# Side-chain replacements in a nanobody against a Streptomyces phosphopantetheine-binding protein

An arginine on a loop, beside a stretch of helical surface rich in alanine and leucine, marked the site examined here on a Streptomyces phosphopantetheine-binding protein. The binder was a 120-residue nanobody. All structures were computed, and every statement about binding rested on a prediction of interface quality rather than a measurement.

Target sequence: MTKNSDQWNSGDFSVESNLHPSGASAGAAVDLAESLWSEILGPDADTGTGFLENGGDSFRAVLLTTRLYELTGREVEYLDVLEADGAAAIARLLTTDTPGS

Starting nanobody: QVKLQQSGGGLVQPGGSLRLSCAASESIAHAIRMGWYRQAPGNQRELVATINILGIITYADSVKGRFTISRDNAKNTVYLQMNNLEPGDTAVYYCNLQLLLPSGGLVDYWGQGTQVTVSS

Predicted complex (target, then binder):
């Protein structure tokens, strides 16, 4: 019998992952952050420049935090969004493991 | 815990089509991203197609226009329709589901893999 029992059974069981980002998982947070950046600031917004530099304001920052909460349950401070120097900063806020930060 | 069961795949001639399915044991509505990756012998696992919670789709350049990802939240299933297959598409295909926990942790779930072989 061949040694592919792991392959045969892998789809029937889930393994609890640890809470640390992995390569594929970290990419998902960046992907979401960039998609929201474009949704809130417009399709021409530069993900590599700041929220305010892309025409962001307090209203749009609150909208972004509201959308994040609706989608993920994650609470993010609107001031952290205003001060974000790019979409990657939003991704880092999403993957912080401390509640209420 | 989420279990991902893959189906589809197999041997096909160049130019042929296959449809891969990945059924989740729980709701996929809250996955921040889900998709398909592939790994050929001797290569790193590479992204093929993803769809995020906002519905934004990304394809690898090599499959763009030939592959289509879709999701059916009612069936907790993600699909990959593969058309006009080429020998270079030969690989083990893995589905992936990514969750963001309320505490900020990320959790990956992977399917068992399904072989796709494109050969005359």
């Amino acid at each position: 019998m061949t040694k592919n029992s792991d392959q045969w059974n892998s789809g029937d069981f889930s393994v609890e992952s640890n809470l640390h980002p992995s390569g594929a998982s970290a990419g998902a947070a960046v992907d979401l952050a960039e998609s929201l950046w474009s949704e809130i600031l417009g399709p021409d917004a530069d993900t590599g420049t700041g929220f305010l530099e892309n025409g962001g304001d307090s209203f749009r920052a609150v909208l972004l935090t509201t959308r994040l909460y609706e989608l993920t349950g994650r609470e993010v401070e609107y001031l952290d969004v205003l001060e974000a120097d790019g979409a990657a900063a939003i991704a880092r806020l999403l993957t912080t493991d401390t509640p209420g930060s | 815990q989420v279990k991902l069961q893959q189906s589809g795949g197999g041997l096909v001639q160049p130019g042929g089509s296959l449809r891969l399915s990945c059924a989740a044991s729980e709701s996929i509505a809250h996955a921040i991203r889900m998709g398909w990756y592939r790994q050929a012998p001797g290569n790193q696992r590479e992204l093929v197609a993803t769809i995020n919670i906002l519905g934004i789709i990304t394809y690898a350049d090599s499959v763009k226009g030939r592959f289509t990802i879709s999701r059916d939240n009612a069936k907790n299933t993600v699909y990959l329709q593969m058309n006009n297959l080429e020998p270079g598409d030969t690989a083990v295909y893995y589905c992936n589901l990514q969750l963001l926990l309320p505490s900020g942790g990320l959790v990956d779930y992977w399917g068992q893999g399904t072989q796709v072989t494109v050969s005359s």

Both chains were numbered sequentially, without an antibody numbering scheme. At the outset, the nanobody's CDR1 lay against the target's A24, A28 and L32, and CDR2 met D31, S35 and nearby leucines. CDR3 reached the loop arginine, R74, along with S25 and L94. Each mutant was made from the best design so far and compared with it. Replacements always refer to the nanobody.

## The helical face and the R74 loop

In L54I + S103P, the original CDR2 leucine had packed against the target's L32, S35, L36 and L71, and the CDR3 serine had hydrogen-bonded to R74 through its backbone. The mutant was predicted to diminish binding sharply, and no reliable complex emerged. Isoleucine branches closer to the backbone, while proline restricts a loop and lacks an amide hydrogen, so either could have disturbed the fit.

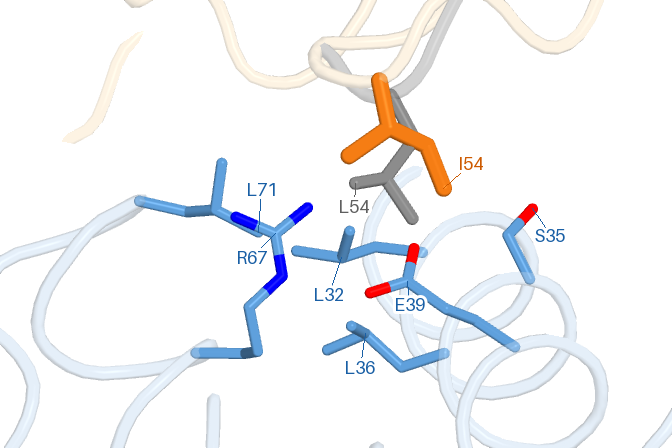
L54I overlaid on the earlier pose near L32, S35, L36 and L71, with the old side chain gray, the new one orange and target residues blue. These views use one predicted model apiece and draw its polar contacts as dashes; a bond that most other predictions lack is treated as absent in the text.

T58I + S103R changed a threonine that grazed the target's D31 and the serine bonded to R74. Predicted binding fell steeply, with no trustworthy placement of the nanobody. An arginine beside the target's R74 may have been repelled, although the replacements were not separated.

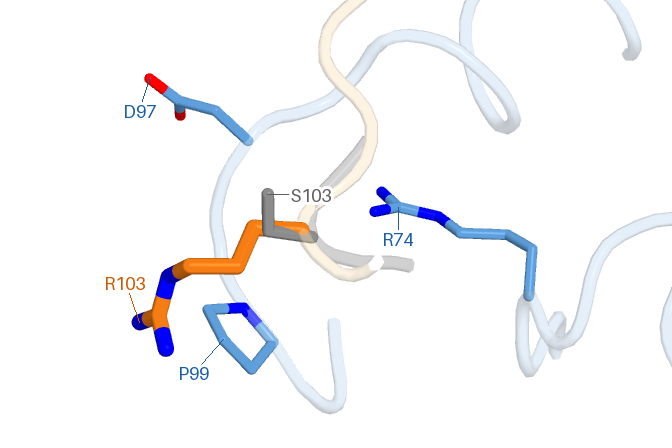
S103R overlaid on the earlier pose near the target's R74 and D97.

For I32M + L106V, the isoleucine had rested on the target's A28 and L32, and the leucine on S25 and T95. This pair was predicted to diminish binding. In a shifted pose, methionine added a contact with A29, but valine no longer reached T95, suggesting that the shorter side chain covered this patch less well.

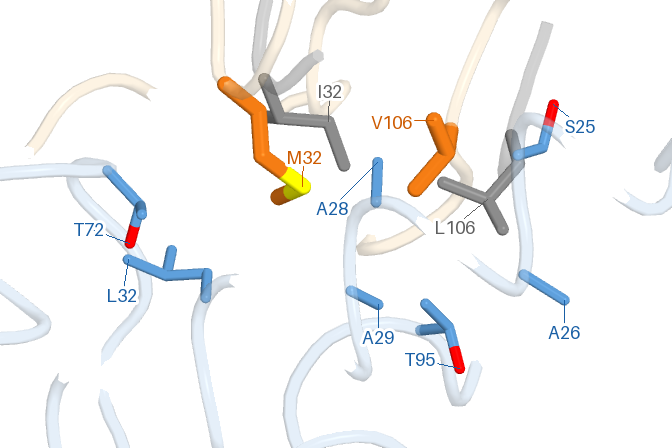
I32M + L106V with the target's S25, A28, A29, L32 and T95.

L106Q + Y109F altered the same leucine and a tyrosine that skimmed the target's V15 and E16. Binding was again predicted to diminish. Glutamine hydrogen-bonded to the backbone of A29 in place of the packing on S25 and T95, and phenylalanine made no lasting contact. The polar bond may have been a poor exchange for nonpolar coverage.

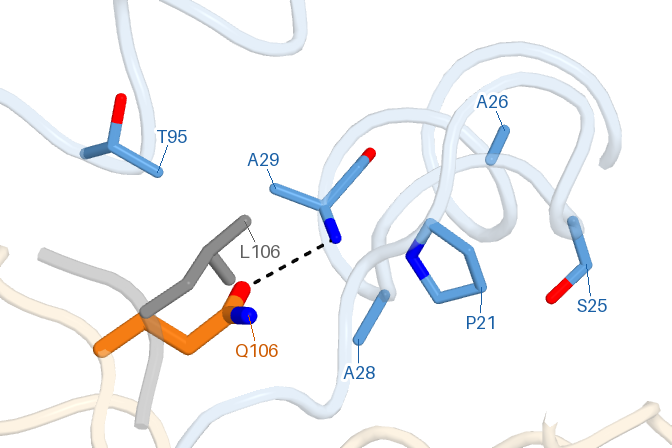
L106Q with the target's S25, A29 and T95.

L54W + Y109F paired the same tyrosine replacement with a change to the leucine seated among the target's L32, L36 and L71. The predicted loss of binding was large, and the pose became uncertain. Because Y109F had also appeared in a less damaging mutant, the bulk of tryptophan was the likelier cause.

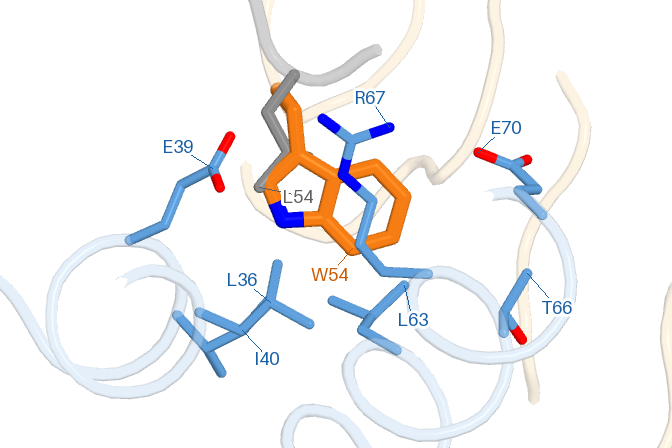
L54W near the target's L36, E39 and R67.

N52L + I56L + S103Q + Y109T replaced an asparagine hydrogen-bonded to the target's D31 and S35, an isoleucine brushing S35, the serine at R74 and the peripheral tyrosine. Together they were predicted to diminish binding greatly, leaving no dependable pose. Leucine cannot supply the asparagine's side-chain hydrogen bonds, one plausible cause among several.

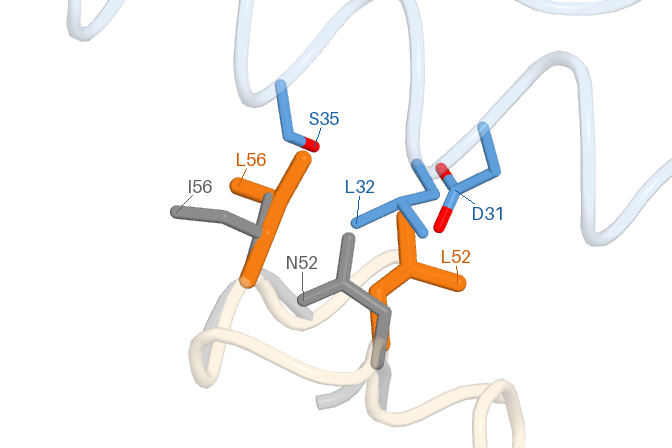
N52L + I56L overlaid on the earlier pose beside the target's D31, L32 and S35.

## CDR3 and the surface around A24, S25 and L94

In G104Y + L106F, the glycine had lain loosely near the target's R74 and L94 to T96, and the leucine had covered S25 and T95. Predicted binding was essentially unchanged, and the replacements were not kept. Phenylalanine retained those contacts and added A29 and L94, while tyrosine found no steady partner. The nanobody's L100 moved from L94 to R74 and its D108 stopped packing on S25, so gains and losses may have cancelled.

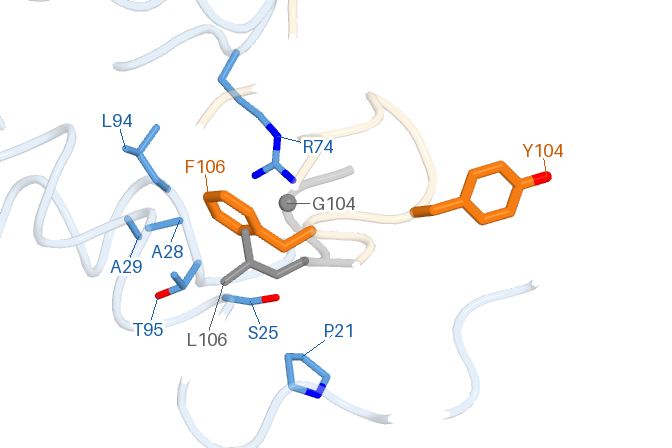
G104Y + L106F with the target's S25, A29, R74, L94 and T95.

N52V + L100K + D108E + Y109N changed the asparagine at the target's D31 and S35, a leucine on T72 and L94, an aspartate hydrogen-bonded to S22 and S25, and the outlying tyrosine. A severe drop in binding was predicted, without a credible complex. Losing the asparagine's bonds or putting lysine on a largely nonpolar patch near R74 could each have contributed.

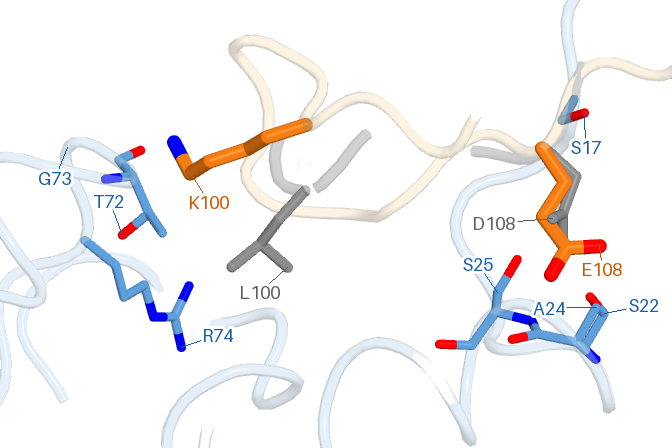
L100K + D108E overlaid on the earlier pose near the target's S22, S25, T72 and R74.

In R33P + I56V + Q98A + G105E, the arginine and glutamine had both packed on the target's A28 and hydrogen-bonded to the backbone of A24. The isoleucine had grazed S35, and the glycine had no stable contact. The combination was predicted to diminish binding. Proline and alanine packed around A24 without bonding to it, and new backbone bonds from the nanobody's H30 to L71 and N96 to A24 apparently did not compensate.

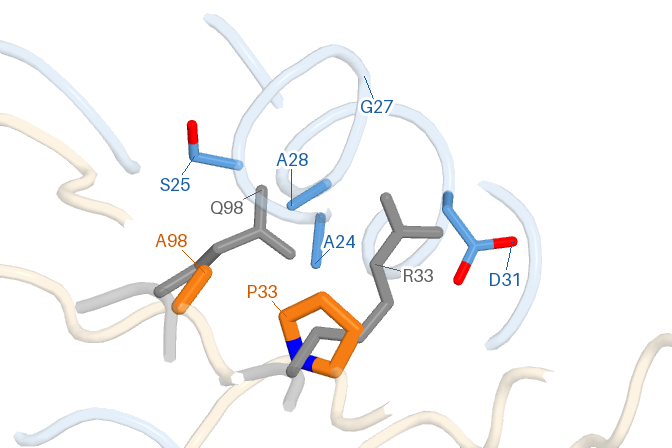
R33P + Q98A with the target's A24, S25 and A28.

L100Y + D108Y replaced the leucine on the target's T72 and L94 and the aspartate bonded to S22 and S25. The mutant was predicted to diminish binding markedly and could not be placed with confidence. The aromatic rings may have been too large for these positions.

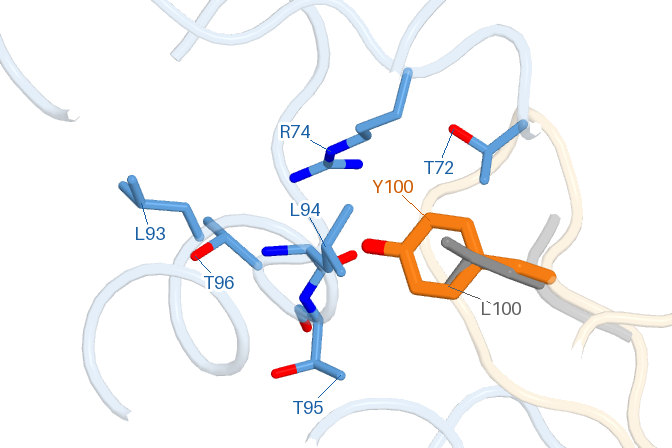
L100Y overlaid on the earlier pose near the target's T72, R74 and L94.

I56V + Q98E changed the isoleucine at the fringe of the target's S35 and the glutamine that met A24 and A28. This pair was predicted to boost binding and became the best design so far. Glutamate stayed on A28 without the bond to A24, and valine still only skimmed S35. As the pose shifted, the nanobody's I53 gained packing on L32 and its D108 drew away from S25. Better seating of CDR2 was a possible explanation.

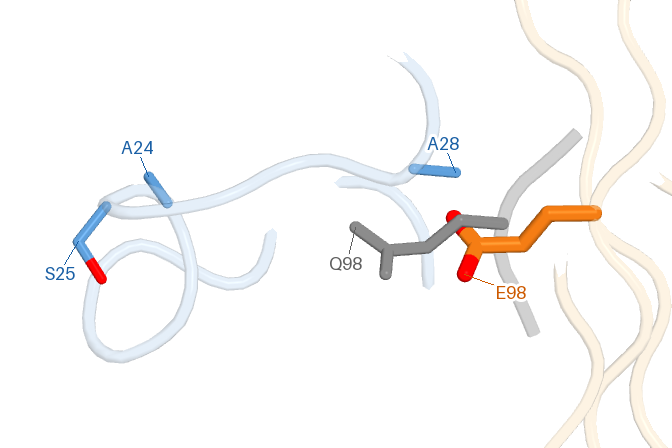
Q98E with the target's A24, S25 and A28.

E98S + D108N then replaced the new glutamate on the target's A28 and an aspartate that by now only brushed S17. Another boost in binding was predicted, and both replacements were carried forward. Serine made slight contact with A28, as did asparagine with S14 and E16. These contacts did not explain the gain, though shedding negative charge near an acidic target may have helped.

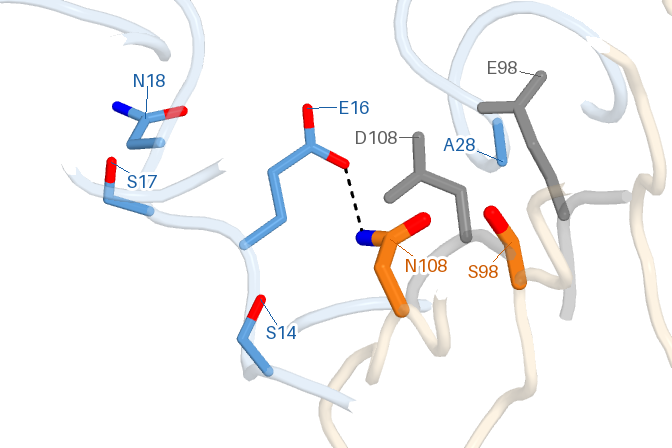
E98S + D108N with the target's S14, E16, S17 and A28.

## The rim of the interface

H30T + L99R + G105E + Y109D involved only marginal positions. The histidine had grazed the target's L71, the glycine R74 and L94 to D97, and the tyrosine S14, while the leucine had no steady partner. The set was predicted to boost binding and became the best design so far. None of the new side chains held a contact, but the nanobody's P102 regained its backbone hydrogen bond to R74. The benefit was probably indirect, perhaps through the positioning of CDR3.

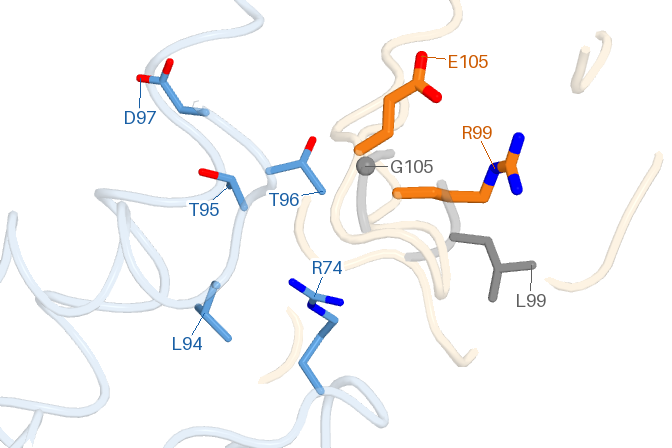
L99R + G105E near the target's R74, L94, T95 and D97.

In V56N + P102F, the valine had by then settled against the target's S35, and the proline made the backbone bond to R74. Binding was predicted to diminish. Asparagine added a hydrogen bond to S35, and phenylalanine packed on G73 while keeping the R74 bond. The contacts did not account for the decline, though proline's rigidity may have been useful to the loop.

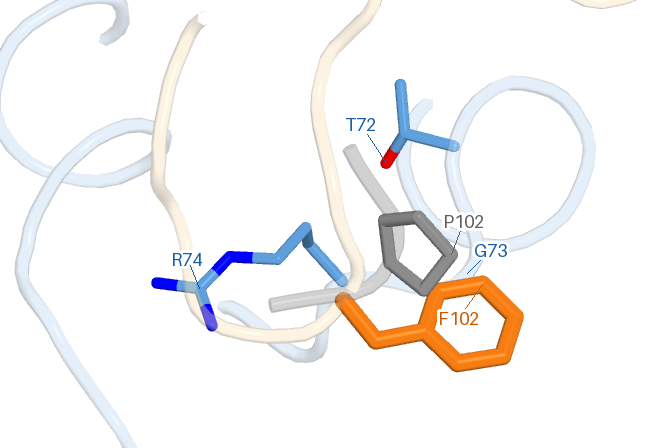
P102F with the target's T72, G73 and R74.

## The D31 and R74 sides of the site

R33E + L54F + T58K + L100I changed the arginine on the target's A28 and D31, the leucine among L32, L36 and L71, the threonine near D31, and the leucine on T72, R74 and L94. The prediction was for greatly diminished binding. Lysine formed a salt bridge with D31, phenylalanine extended to E39, and isoleucine kept the old contacts. However, glutamate brought a like charge close to D31, and the nanobody's N52 lost its bond to that residue, which together probably outweighed the additions.

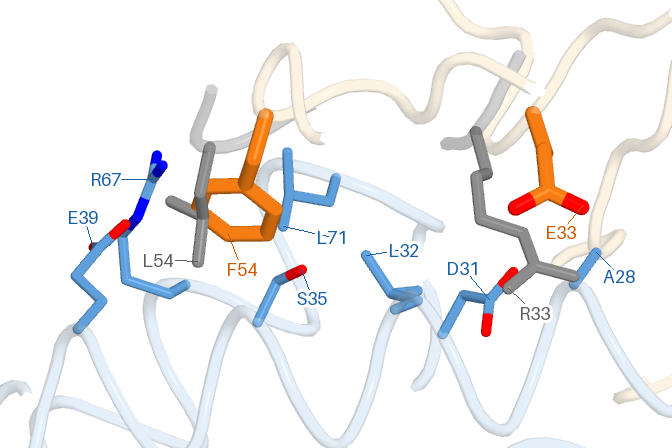
R33E + L54F with the target's A28, D31, L32, E39 and L71.

In N52I + I53V + L101Q + S103P, the asparagine had bonded to the target's D31 and S35, the isoleucine had packed on L71, and the other two had lightly touched R74. Predicted binding dropped heavily. Positions 52 and 53 now packed on L32, proline met D97, glutamine lost contact, and the nanobody's R33 gained a salt bridge to D31. The hydrogen bonds from positions 52 and 102 disappeared, suggesting that the new contacts could not substitute for them.

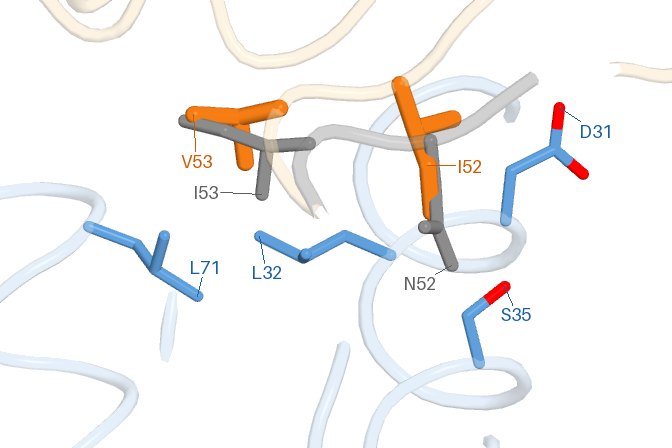
N52I + I53V with the target's D31, L32, S35 and L71.

P102W + N108R replaced the proline bonded to the target's R74 and an asparagine at the edge of A24 and S25. These changes were predicted to diminish binding substantially. Tryptophan preserved the backbone bond, and arginine only brushed D12. The contacts offered little explanation, although the larger side chains may have driven the accompanying shift in pose.

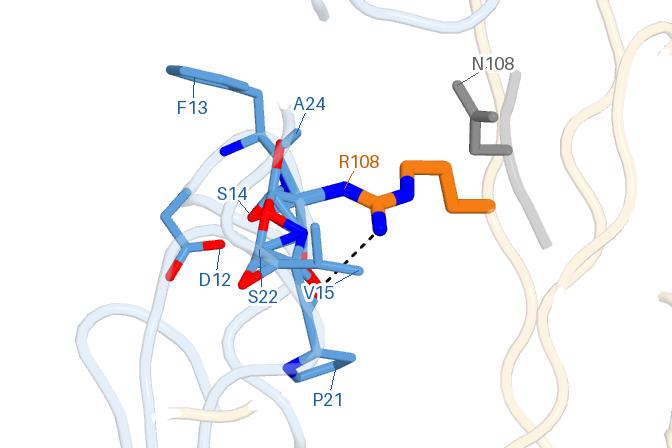
N108R near the target's D12, S14 and A24.

R33T + L54Y + T58R + L100Y revisited the arginine on the target's A28 and D31, the threonine near D31, and the leucines facing L36 and L94. A large loss of binding was predicted. Y54 hydrogen-bonded to E39 and R67, Y100 bonded to the backbone of L94, and R58 formed a salt bridge with D31, while T33 touched only A28. Yet the nanobody's N52 lost its bond to D31, and G104 took over from P102 at R74. The bulkier residues seemed to gain polar contacts by displacing the established fit.

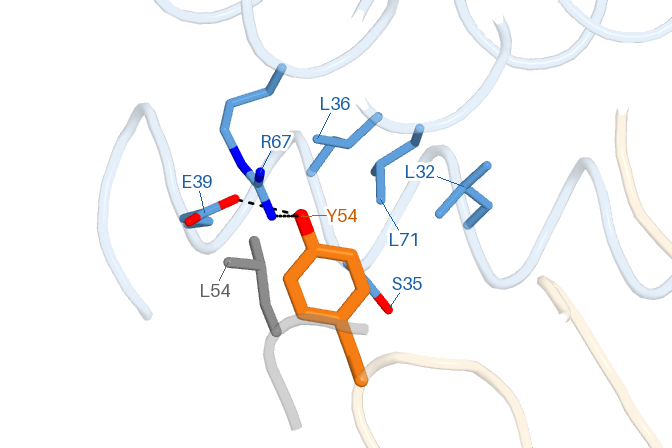
L54Y with the target's L32, L36, E39, R67 and L71.

L100W + P102D changed the leucine on the target's T72, R74 and L94 and the proline bonded to R74. The mutant was predicted to diminish binding. Tryptophan reached L32 as the nanobody's I32 lost contact with it, so the ring may merely have displaced existing packing. Aspartate found no stable partner despite the nearby arginine, and the backbone bond to R74 passed to the nanobody's G104.

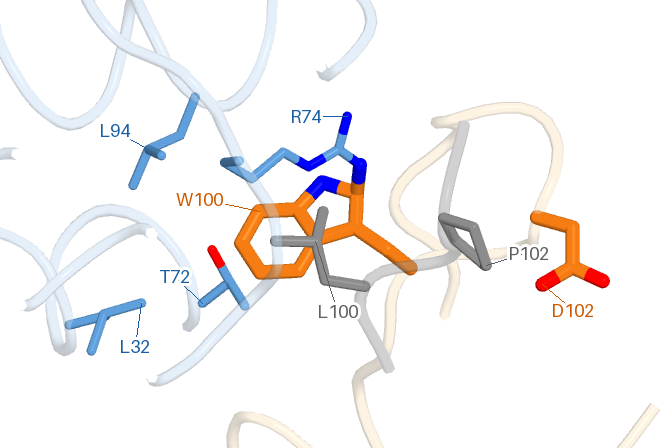
L100W + P102D, with the earlier nanobody overlaid on the new pose, near the target's L32, T72, R74 and L94.

## The complete interface

The best design overall carried H30T + I56V + Q98S + L99R + G105E + D108N + Y109D. It was predicted to bind far better than the starting nanobody, with a confidently modelled interface in which framework residues R45 and W110 also met the target's P21.

Final nanobody: QVKLQQSGGGLVQPGGSLRLSCAASESIATAIRMGWYRQAPGNQRELVATINILGVITYADSVKGRFTISRDNAKNTVYLQMNNLEPGDTAVYYCNLSRLLPSGELVNDWGQGTQVTVSS

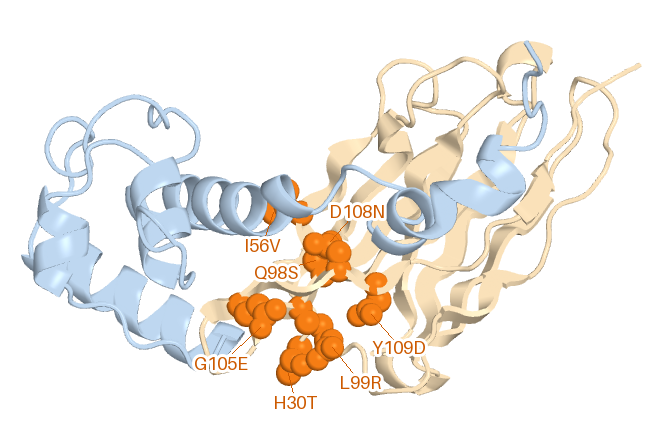
The whole final complex, with the target pale blue, the nanobody pale orange and side chains that differ from the start as orange spheres.

Because replacements always came in groups, the preferences at individual positions remained inferences. The predictions favored medium-sized aliphatic side chains on the target's nonpolar surface: the nanobody's I32 on A28 and L32, I53 on L71, L54 among L32, L36 and L71, and L100 on T72, R74 and L94. They also favored asparagine at 52 to hydrogen-bond with the target's D31 and S35, arginine at 33 beside D31, and proline at 102 with its backbone bonded to R74.

Mutants with aromatic rings at nanobody positions 54, 100 or 102, nonpolar residues at 52, an acid at 33 or any replacement tried at 103 were all predicted to bind less well, even when they added hydrogen bonds or salt bridges. The predicted gains came from keeping the central residues and adjusting their surroundings, ending with valine at 56, small neutral polar side chains at 98 and 108, and polar or charged residues at the rim.